Biochemist: The target is a bacterial acyl-CoA dehydrogenase/oxidase C-terminal domain-containing protein.

Target sequence: MSLSAERAFDTALKYASTREQFGQKIGKFQGVSFPLADMSLEIKLANLLLMETSWKIDQGTVTPVDCAMAKLYCTEMLARVADQAIQTVGGMGLMEDLPLERIWRDSRVERIWDGTSEIQRHIISRALLRPLGA

Starting minibinder: HHMTPKEKAEQTARENLELAEMVLTETRKQLAIATDKEQRRKLKQAIAQVEEMKKHPADPKFVLNIAKILFSLL

Structural biologist: All structures and binding changes here are computed predictions, not measurements.

Biochemist: What does Leu19Gln + Lys68Arg do to the binder? The original residues touch target Pro64 and Ile57, respectively.

Structural biologist: Predicted binding is weaker. Gln19 still meets target Pro64, but Arg68 only grazes the target, and binder Glu15 and Met22 lose contacts with target Arg126. Either substitution could be responsible, and the starting design remains the baseline.

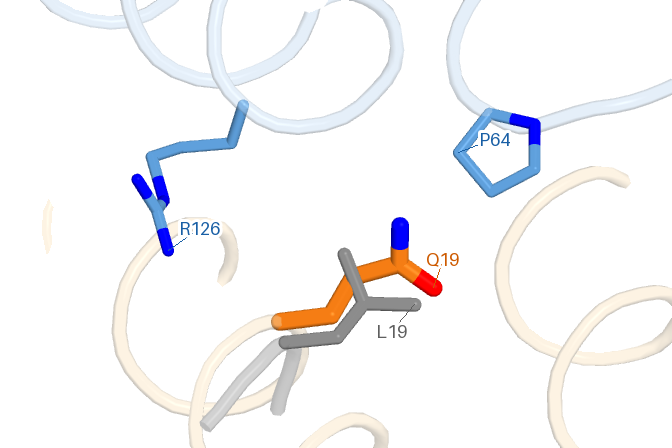
Leu19Gln near target Pro64 and Arg126, with the old side chain gray, the new one orange and target residues blue. Dashes in these pictures mark polar contacts in a single prediction; a bond that most other predictions lack is treated as absent in the text.

Biochemist: What about Lys29Ala, in the first helix? The lysine brushes target Glu118.

Structural biologist: The modelled interface improves, making this the baseline. Ala29 has no stable partner, so contacts don't explain the gain. Alanine may help by favoring the helix while taking little room.

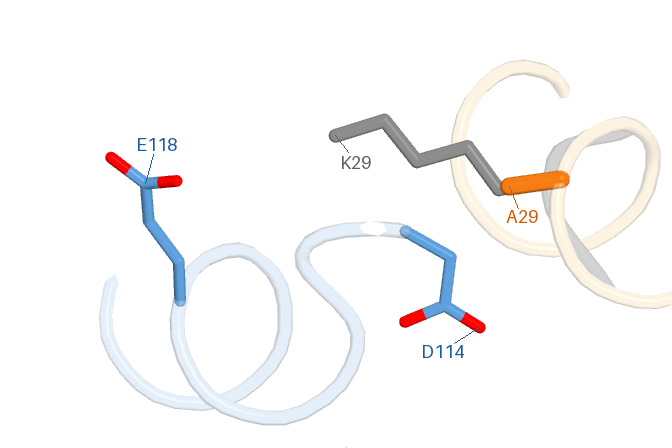
Lys29Ala with target Asp114 and Glu118.

Biochemist: Binder Leu70, in the third helix, rests against target Pro64 and Cys67. How does Leu70Ile fare?

Structural biologist: It gives a large predicted loss, although isoleucine keeps the same partners. Its side chain branches next to the backbone, which may suit this helical position poorly.

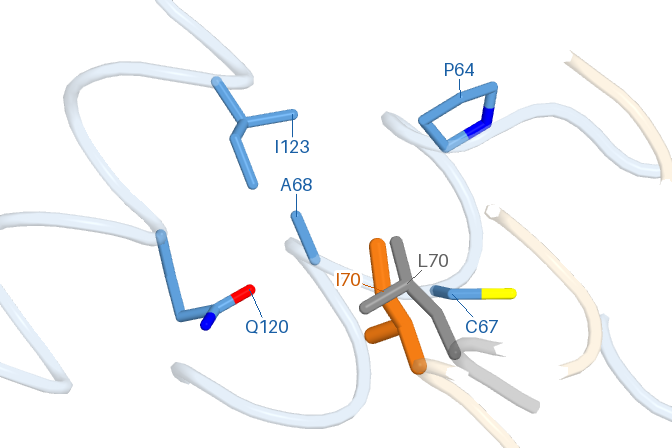
Leu70Ile with target Pro64, Cys67 and Gln120.

Biochemist: And Glu26Asn? The glutamate hydrogen-bonds to target Thr116 and lies against both it and Ile119.

Structural biologist: Predicted binding is stronger, and the substitution is kept. Asn26 preserves those contacts, while binder Asn16 gains a hydrogen bond to target Arg126 and binder Leu74 reaches target Met1. A shorter, neutral side chain may let the binder settle better.

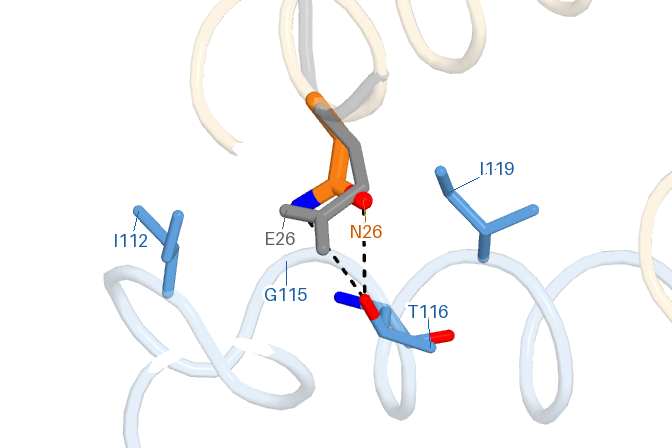
Glu26Asn near target Thr116 and Ile119, with the old binder overlaid on the new pose.

Biochemist: Binder Ala67 sits against target Pro64. What happens with Ala67Leu?

Structural biologist: The modelled interface deteriorates sharply, and the binder can no longer be placed reliably. Leucine probably needs more room than this spot offers.

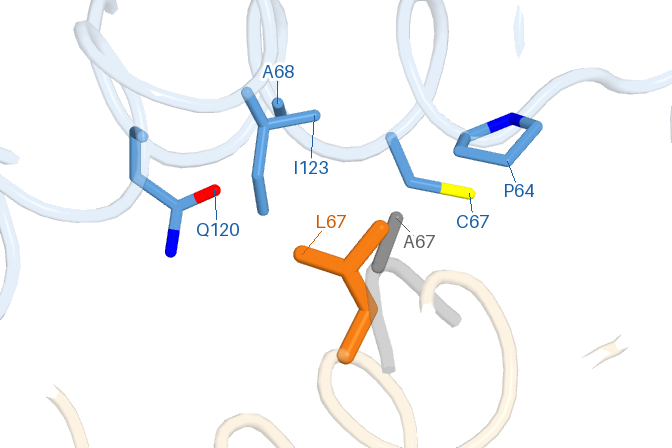
Ala67Leu with target Pro64, Cys67 and Ala68.

Biochemist: How about Glu15Gln + Asn16Phe? Glu15 forms a salt bridge with target Arg130, and Asn16 has its hydrogen bond to target Arg126.

Structural biologist: Predicted binding is reduced. The binder shifts, Gln15 hardly reaches its arginine, and Phe16 finds no lasting contact. The arginines probably prefer charged or hydrogen-bonding partners, though the two effects can't be separated.

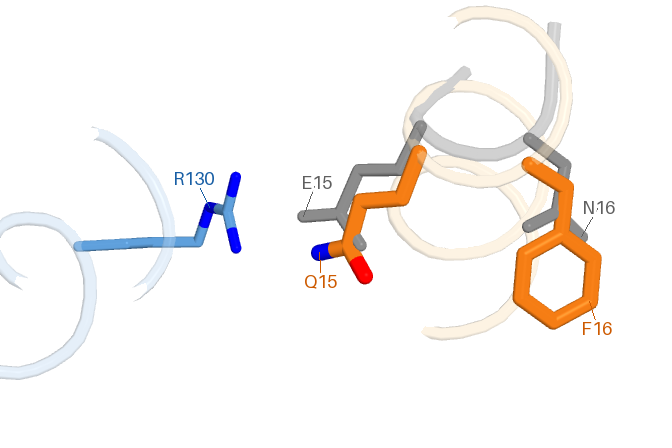
Glu15Gln + Asn16Phe near target Arg130, with the old binder overlaid on the new pose.

Biochemist: What does Asn26Ala do, given the asparagine's contacts with target Thr116 and Ile119?

Structural biologist: It is predicted to impair binding. Ala26 still touches target Ile119 but loses the hydrogen bond to Thr116, and the binder moves. That suggests a polar side chain here helps position the first helix.

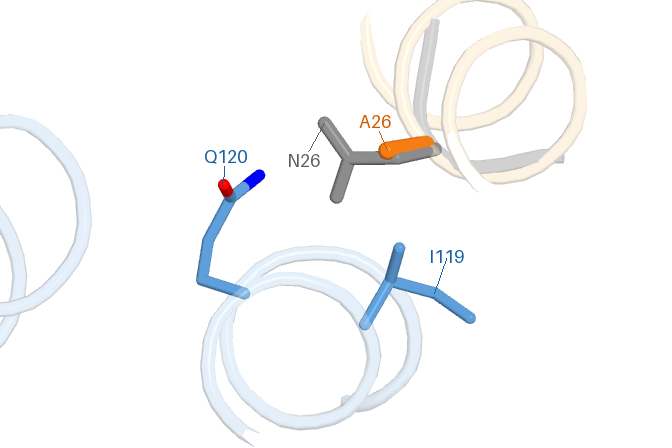
Asn26Ala near target Ile119 and Gln120, with the old binder overlaid on the new pose.

Biochemist: And Asn16Tyr + Ile66Leu? Asn16 bonds to target Arg126, while Ile66 only skims target Ile123.

Structural biologist: That design gives a predicted loss. Tyr16 trades the hydrogen bond for a glancing contact with target Arg130, and Leu66 has no consistent partner. Both designs with an aromatic residue at 16 fall behind, hinting that asparagine fits better, but neither isolates it.

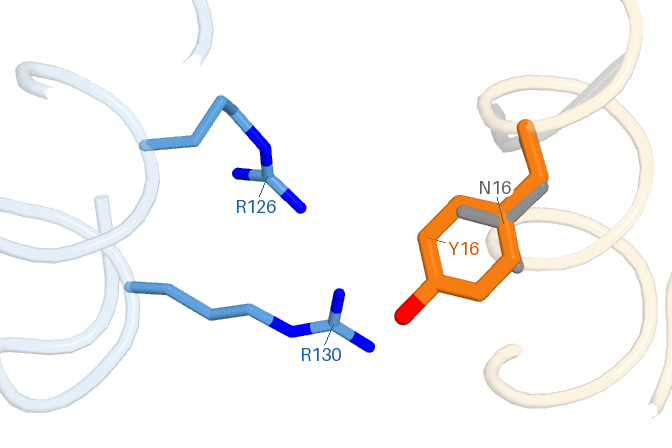
Asn16Tyr with target Arg126 and Arg130.

Biochemist: The binder's terminal Leu74 nestles against target Met1, Lys71 and Cys74. What about Leu74Tyr?

Structural biologist: The modelled interface deteriorates. Tyr74 loses target Cys74 and only brushes the other partners, perhaps because its long, rigid side chain can't tuck in as leucine does.

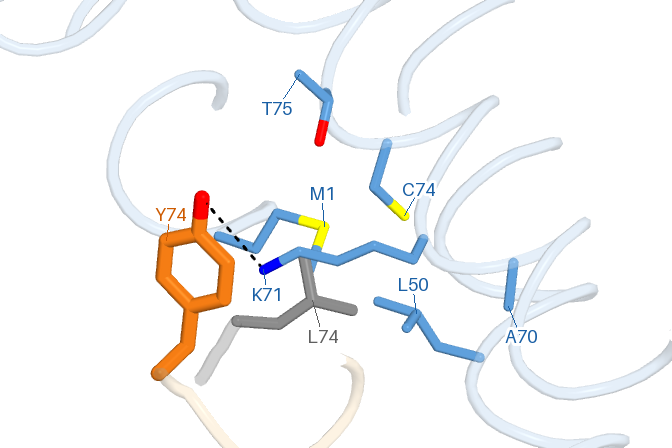
Leu74Tyr with target Met1, Lys71 and Cys74.

Biochemist: What comes of Ala67Tyr + Lys68Ser? In the baseline, these positions touch target Pro64 and Val62, respectively.

Structural biologist: Predicted binding is far weaker, with no dependable bound arrangement. Crowding at 67 would fit the leucine result, although losing the lysine may contribute.

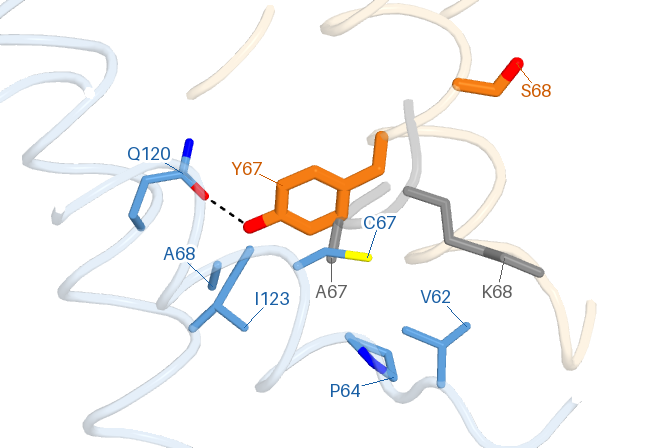
Ala67Tyr + Lys68Ser with target Val62, Pro64 and Cys67.

Biochemist: And Val23Glu + Ala67Thr? Val23 leans on target Ile119, and Ala67 on target Pro64.

Structural biologist: There is a large predicted loss. In a shifted pose, Glu23 forms a salt bridge with target Lys71 and a hydrogen bond to Gln120, while Thr67 meets target Ile57, Val62 and Cys67. However, binder Glu15 and Asn16 lose their bonds to the arginines. The new contacts apparently don't repay the displacement.

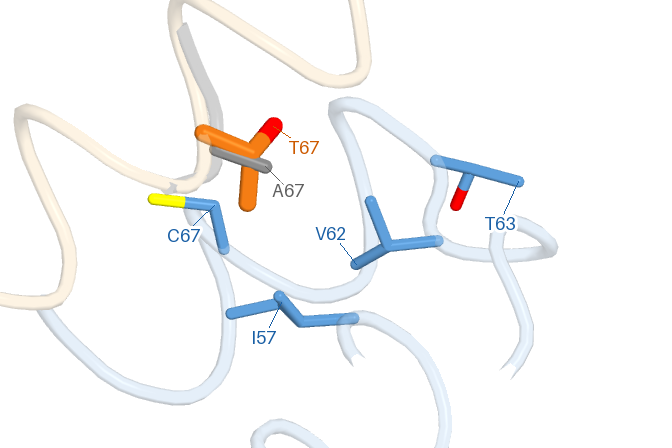
Ala67Thr near target Ile57, Val62 and Cys67, with the old binder overlaid on the new pose.

Biochemist: Binder Leu64 covers target Val62, Thr63 and Pro64. How does Leu64Phe compare?

Structural biologist: Predicted binding is greatly reduced. Phe64 covers the same residues, but binder Leu74 loses target Cys74. The ring may disturb how the third helix sits, though the contacts hardly explain so large an effect.

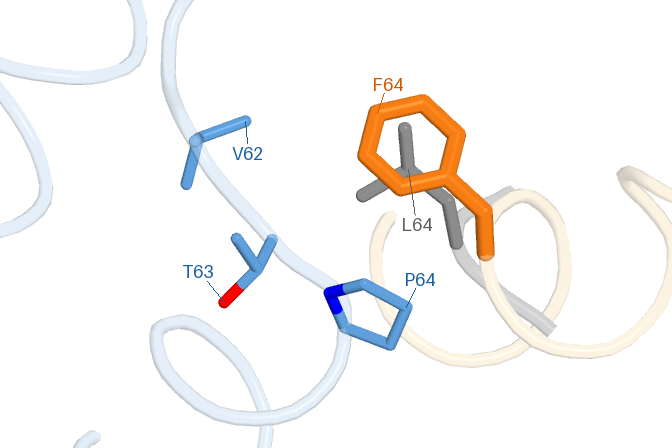
Leu64Phe with target Val62, Thr63 and Pro64.

Biochemist: What about Ala29Ile, where the alanine has no regular partner?

Structural biologist: It is predicted to impair binding. Ile29 reaches target Trp113, Gly115 and Thr116, but the binder shifts and its Met22 and Val23 leave target Ile119. Since alanine also outperforms lysine, a small residue seems preferable here.

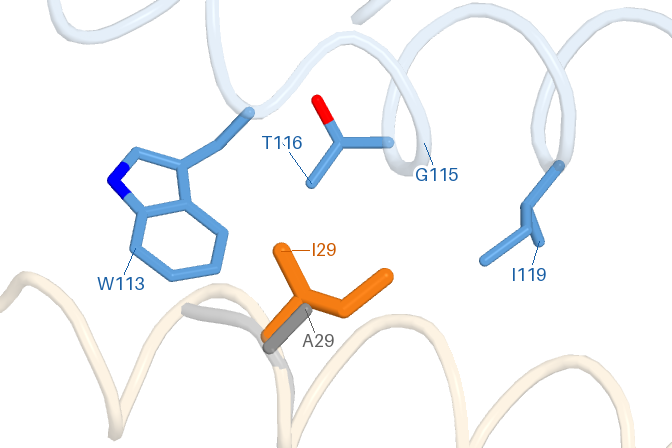
Ala29Ile near target Trp113, Gly115 and Thr116, with the old binder overlaid on the new pose.

Biochemist: And Thr12Glu + Leu70Asn? Thr12 grazes target Arg126 and Arg130, and Leu70 now makes a backbone hydrogen bond to target Lys71.

Structural biologist: Predicted binding is improved, and both substitutions join the baseline. Glu12 forms a salt bridge with target Arg130, while Asn70 keeps the backbone bond. Binder Leu19 also meets target Ile123, and binder Asn26 hydrogen-bonds to the backbone of target Ile112. Charge pairing is a plausible reason, but neither substitution can be credited alone.

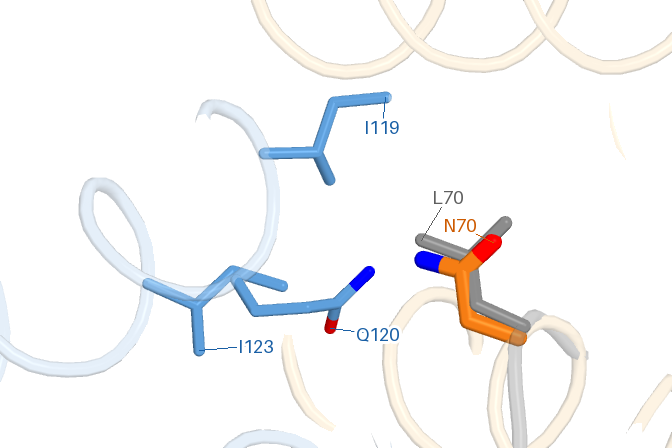
Leu70Asn with target Ile119, Gln120 and Ile123.

Biochemist: What does Val23Thr do where the valine meets target Ile119?

Structural biologist: Predicted binding is essentially unchanged, so valine stays. Thr23 makes only faint contact there, while binder Met22 and Asn70 pick up target His122 and Gln120, respectively, which may compensate.

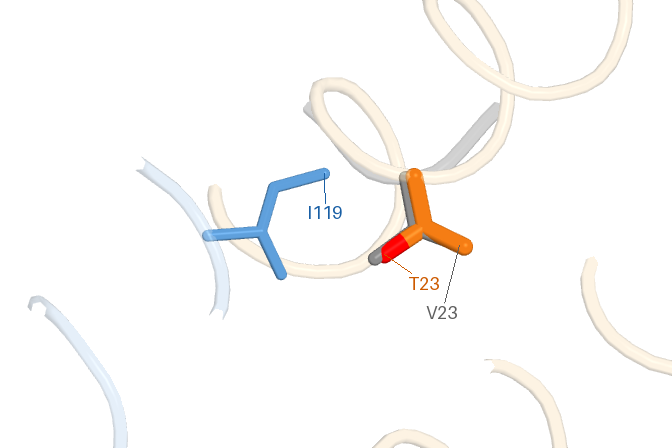
Val23Thr with target Ile119.

Biochemist: And Thr25Ala? The threonine has no persistent target contact.

Structural biologist: The modelled interface holds about level, and threonine stays. Ala25 has no partner either, so this position probably contributes little in this pose.

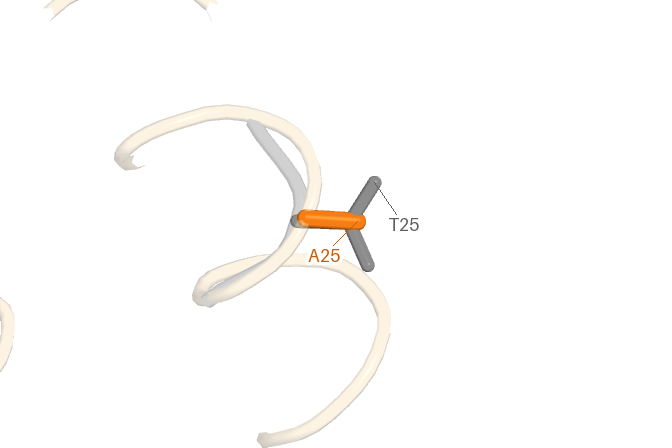
Thr25Ala, with no target residue near enough to draw.

Biochemist: Binder Glu15 pairs with target Arg130. What happens with Glu15Asp?

Structural biologist: Predicted binding is about the same, leaving the baseline as it is. Asp15 keeps the salt bridge, suggesting that charge matters more than length here.

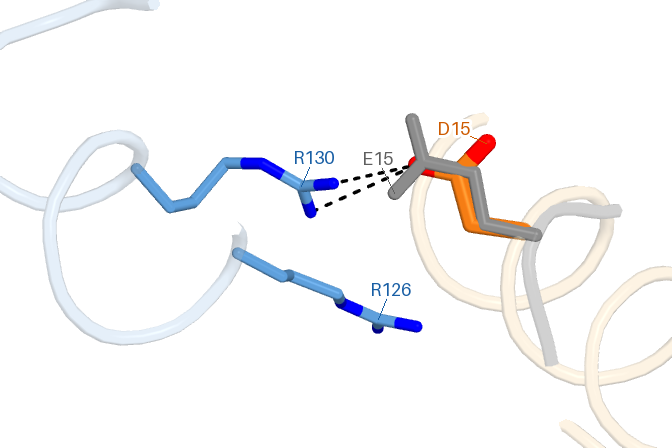
Glu15Asp with target Arg126 and Arg130.

Biochemist: How about Leu19Tyr? The leucine rests on target Ile123.

Structural biologist: The modelled interface deteriorates severely. Tyr19 touches target Ile119 as well as Ile123, but binder Val23 loses target Ile119, and the hydrogen bonds to target Arg126 and Ile112 disappear. The larger ring probably displaces its neighbors along the helix.

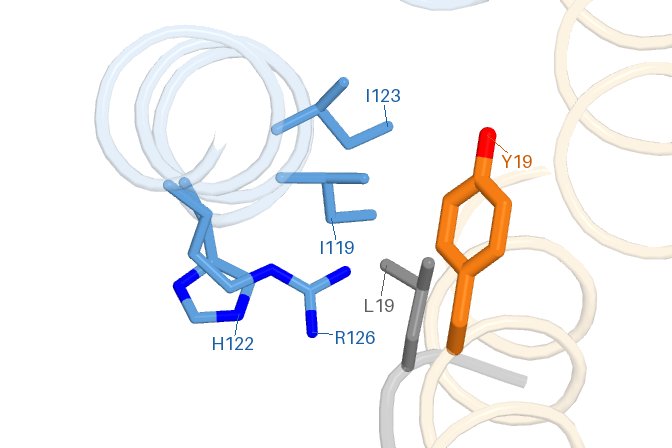
Leu19Tyr with target Ile119, His122, Ile123 and Arg126.

Biochemist: And Leu74Phe, where the leucine still touches target Met1, Lys71 and Cys74?

Structural biologist: Predicted binding is weaker. Phe74 keeps target Lys71 and Cys74 but loses Met1. Together with tyrosine, this suggests that an aromatic ring fits less well than leucine, even without a hydroxyl.

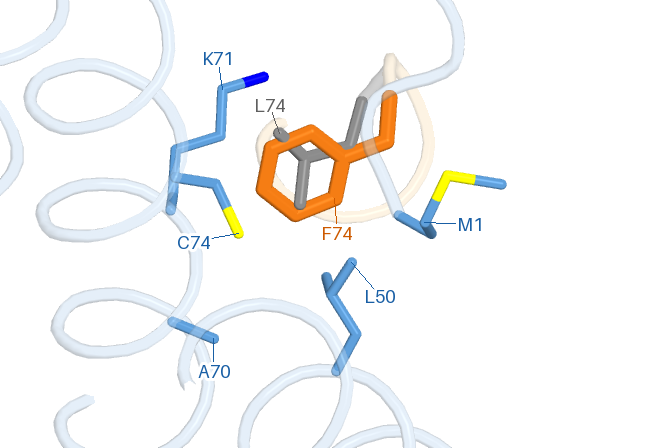
Leu74Phe with target Met1, Lys71 and Cys74.

Biochemist: Which design comes out best overall?

Structural biologist: The one carrying Thr12Glu + Glu26Asn + Lys29Ala + Leu70Asn. Its predicted binding is far stronger than the starting design's, and its interface is modelled with confidence.

Its sequence: HHMTPKEKAEQEARENLELAEMVLTNTRAQLAIATDKEQRRKLKQAIAQVEEMKKHPADPKFVLNIAKINFSLL

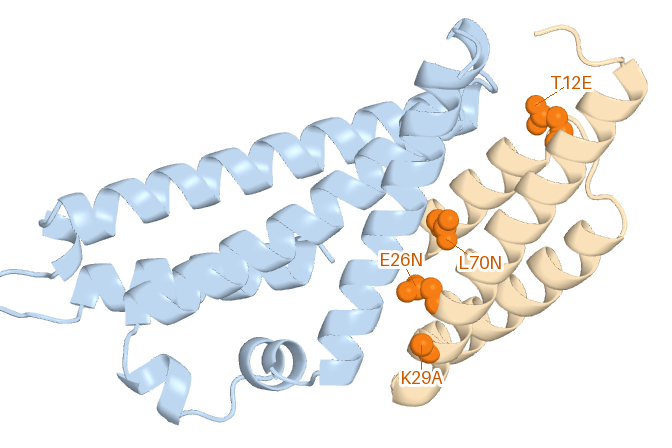
The final complex, with the target pale blue, the binder pale orange and side chains that differ from the start as orange spheres.

Biochemist: So what does this target want from a binder?

Structural biologist: Along the binder's first helix, the predictions favor acidic residues at 12 and 15 facing target Arg130, with either glutamate or aspartate at 15. They also favor hydrogen-bonding asparagines, at 16 for target Arg126 and at 26 for target Thr116 and the Ile112 backbone. Between these, binder Leu19, Met22 and Val23 cover the hydrophobic target residues Ile119 and Ile123, with threonine tolerated at 23. Position 29 does best small, joining binder Gln30 and Ile33 against target Ile112.

On the third helix, they favor compact nonpolar side chains around target Pro64, supplied by Val63, Leu64 and Ala67. Binder Lys68 meets target Val62, and position 70 accepts leucine or asparagine. Binder Phe71, never varied, occupies a patch including target Leu50, Ile57 and Ala70, while Leu74 finishes the binder against target Met1, Lys71 and Cys74.

The predictions argue against aromatic rings at 19, 64 and 74, isoleucine at 29 or 70, alanine at 26 and added bulk at 67. A larger side chain that reaches new partners appears to be a poor trade when it unsettles the contacts around it.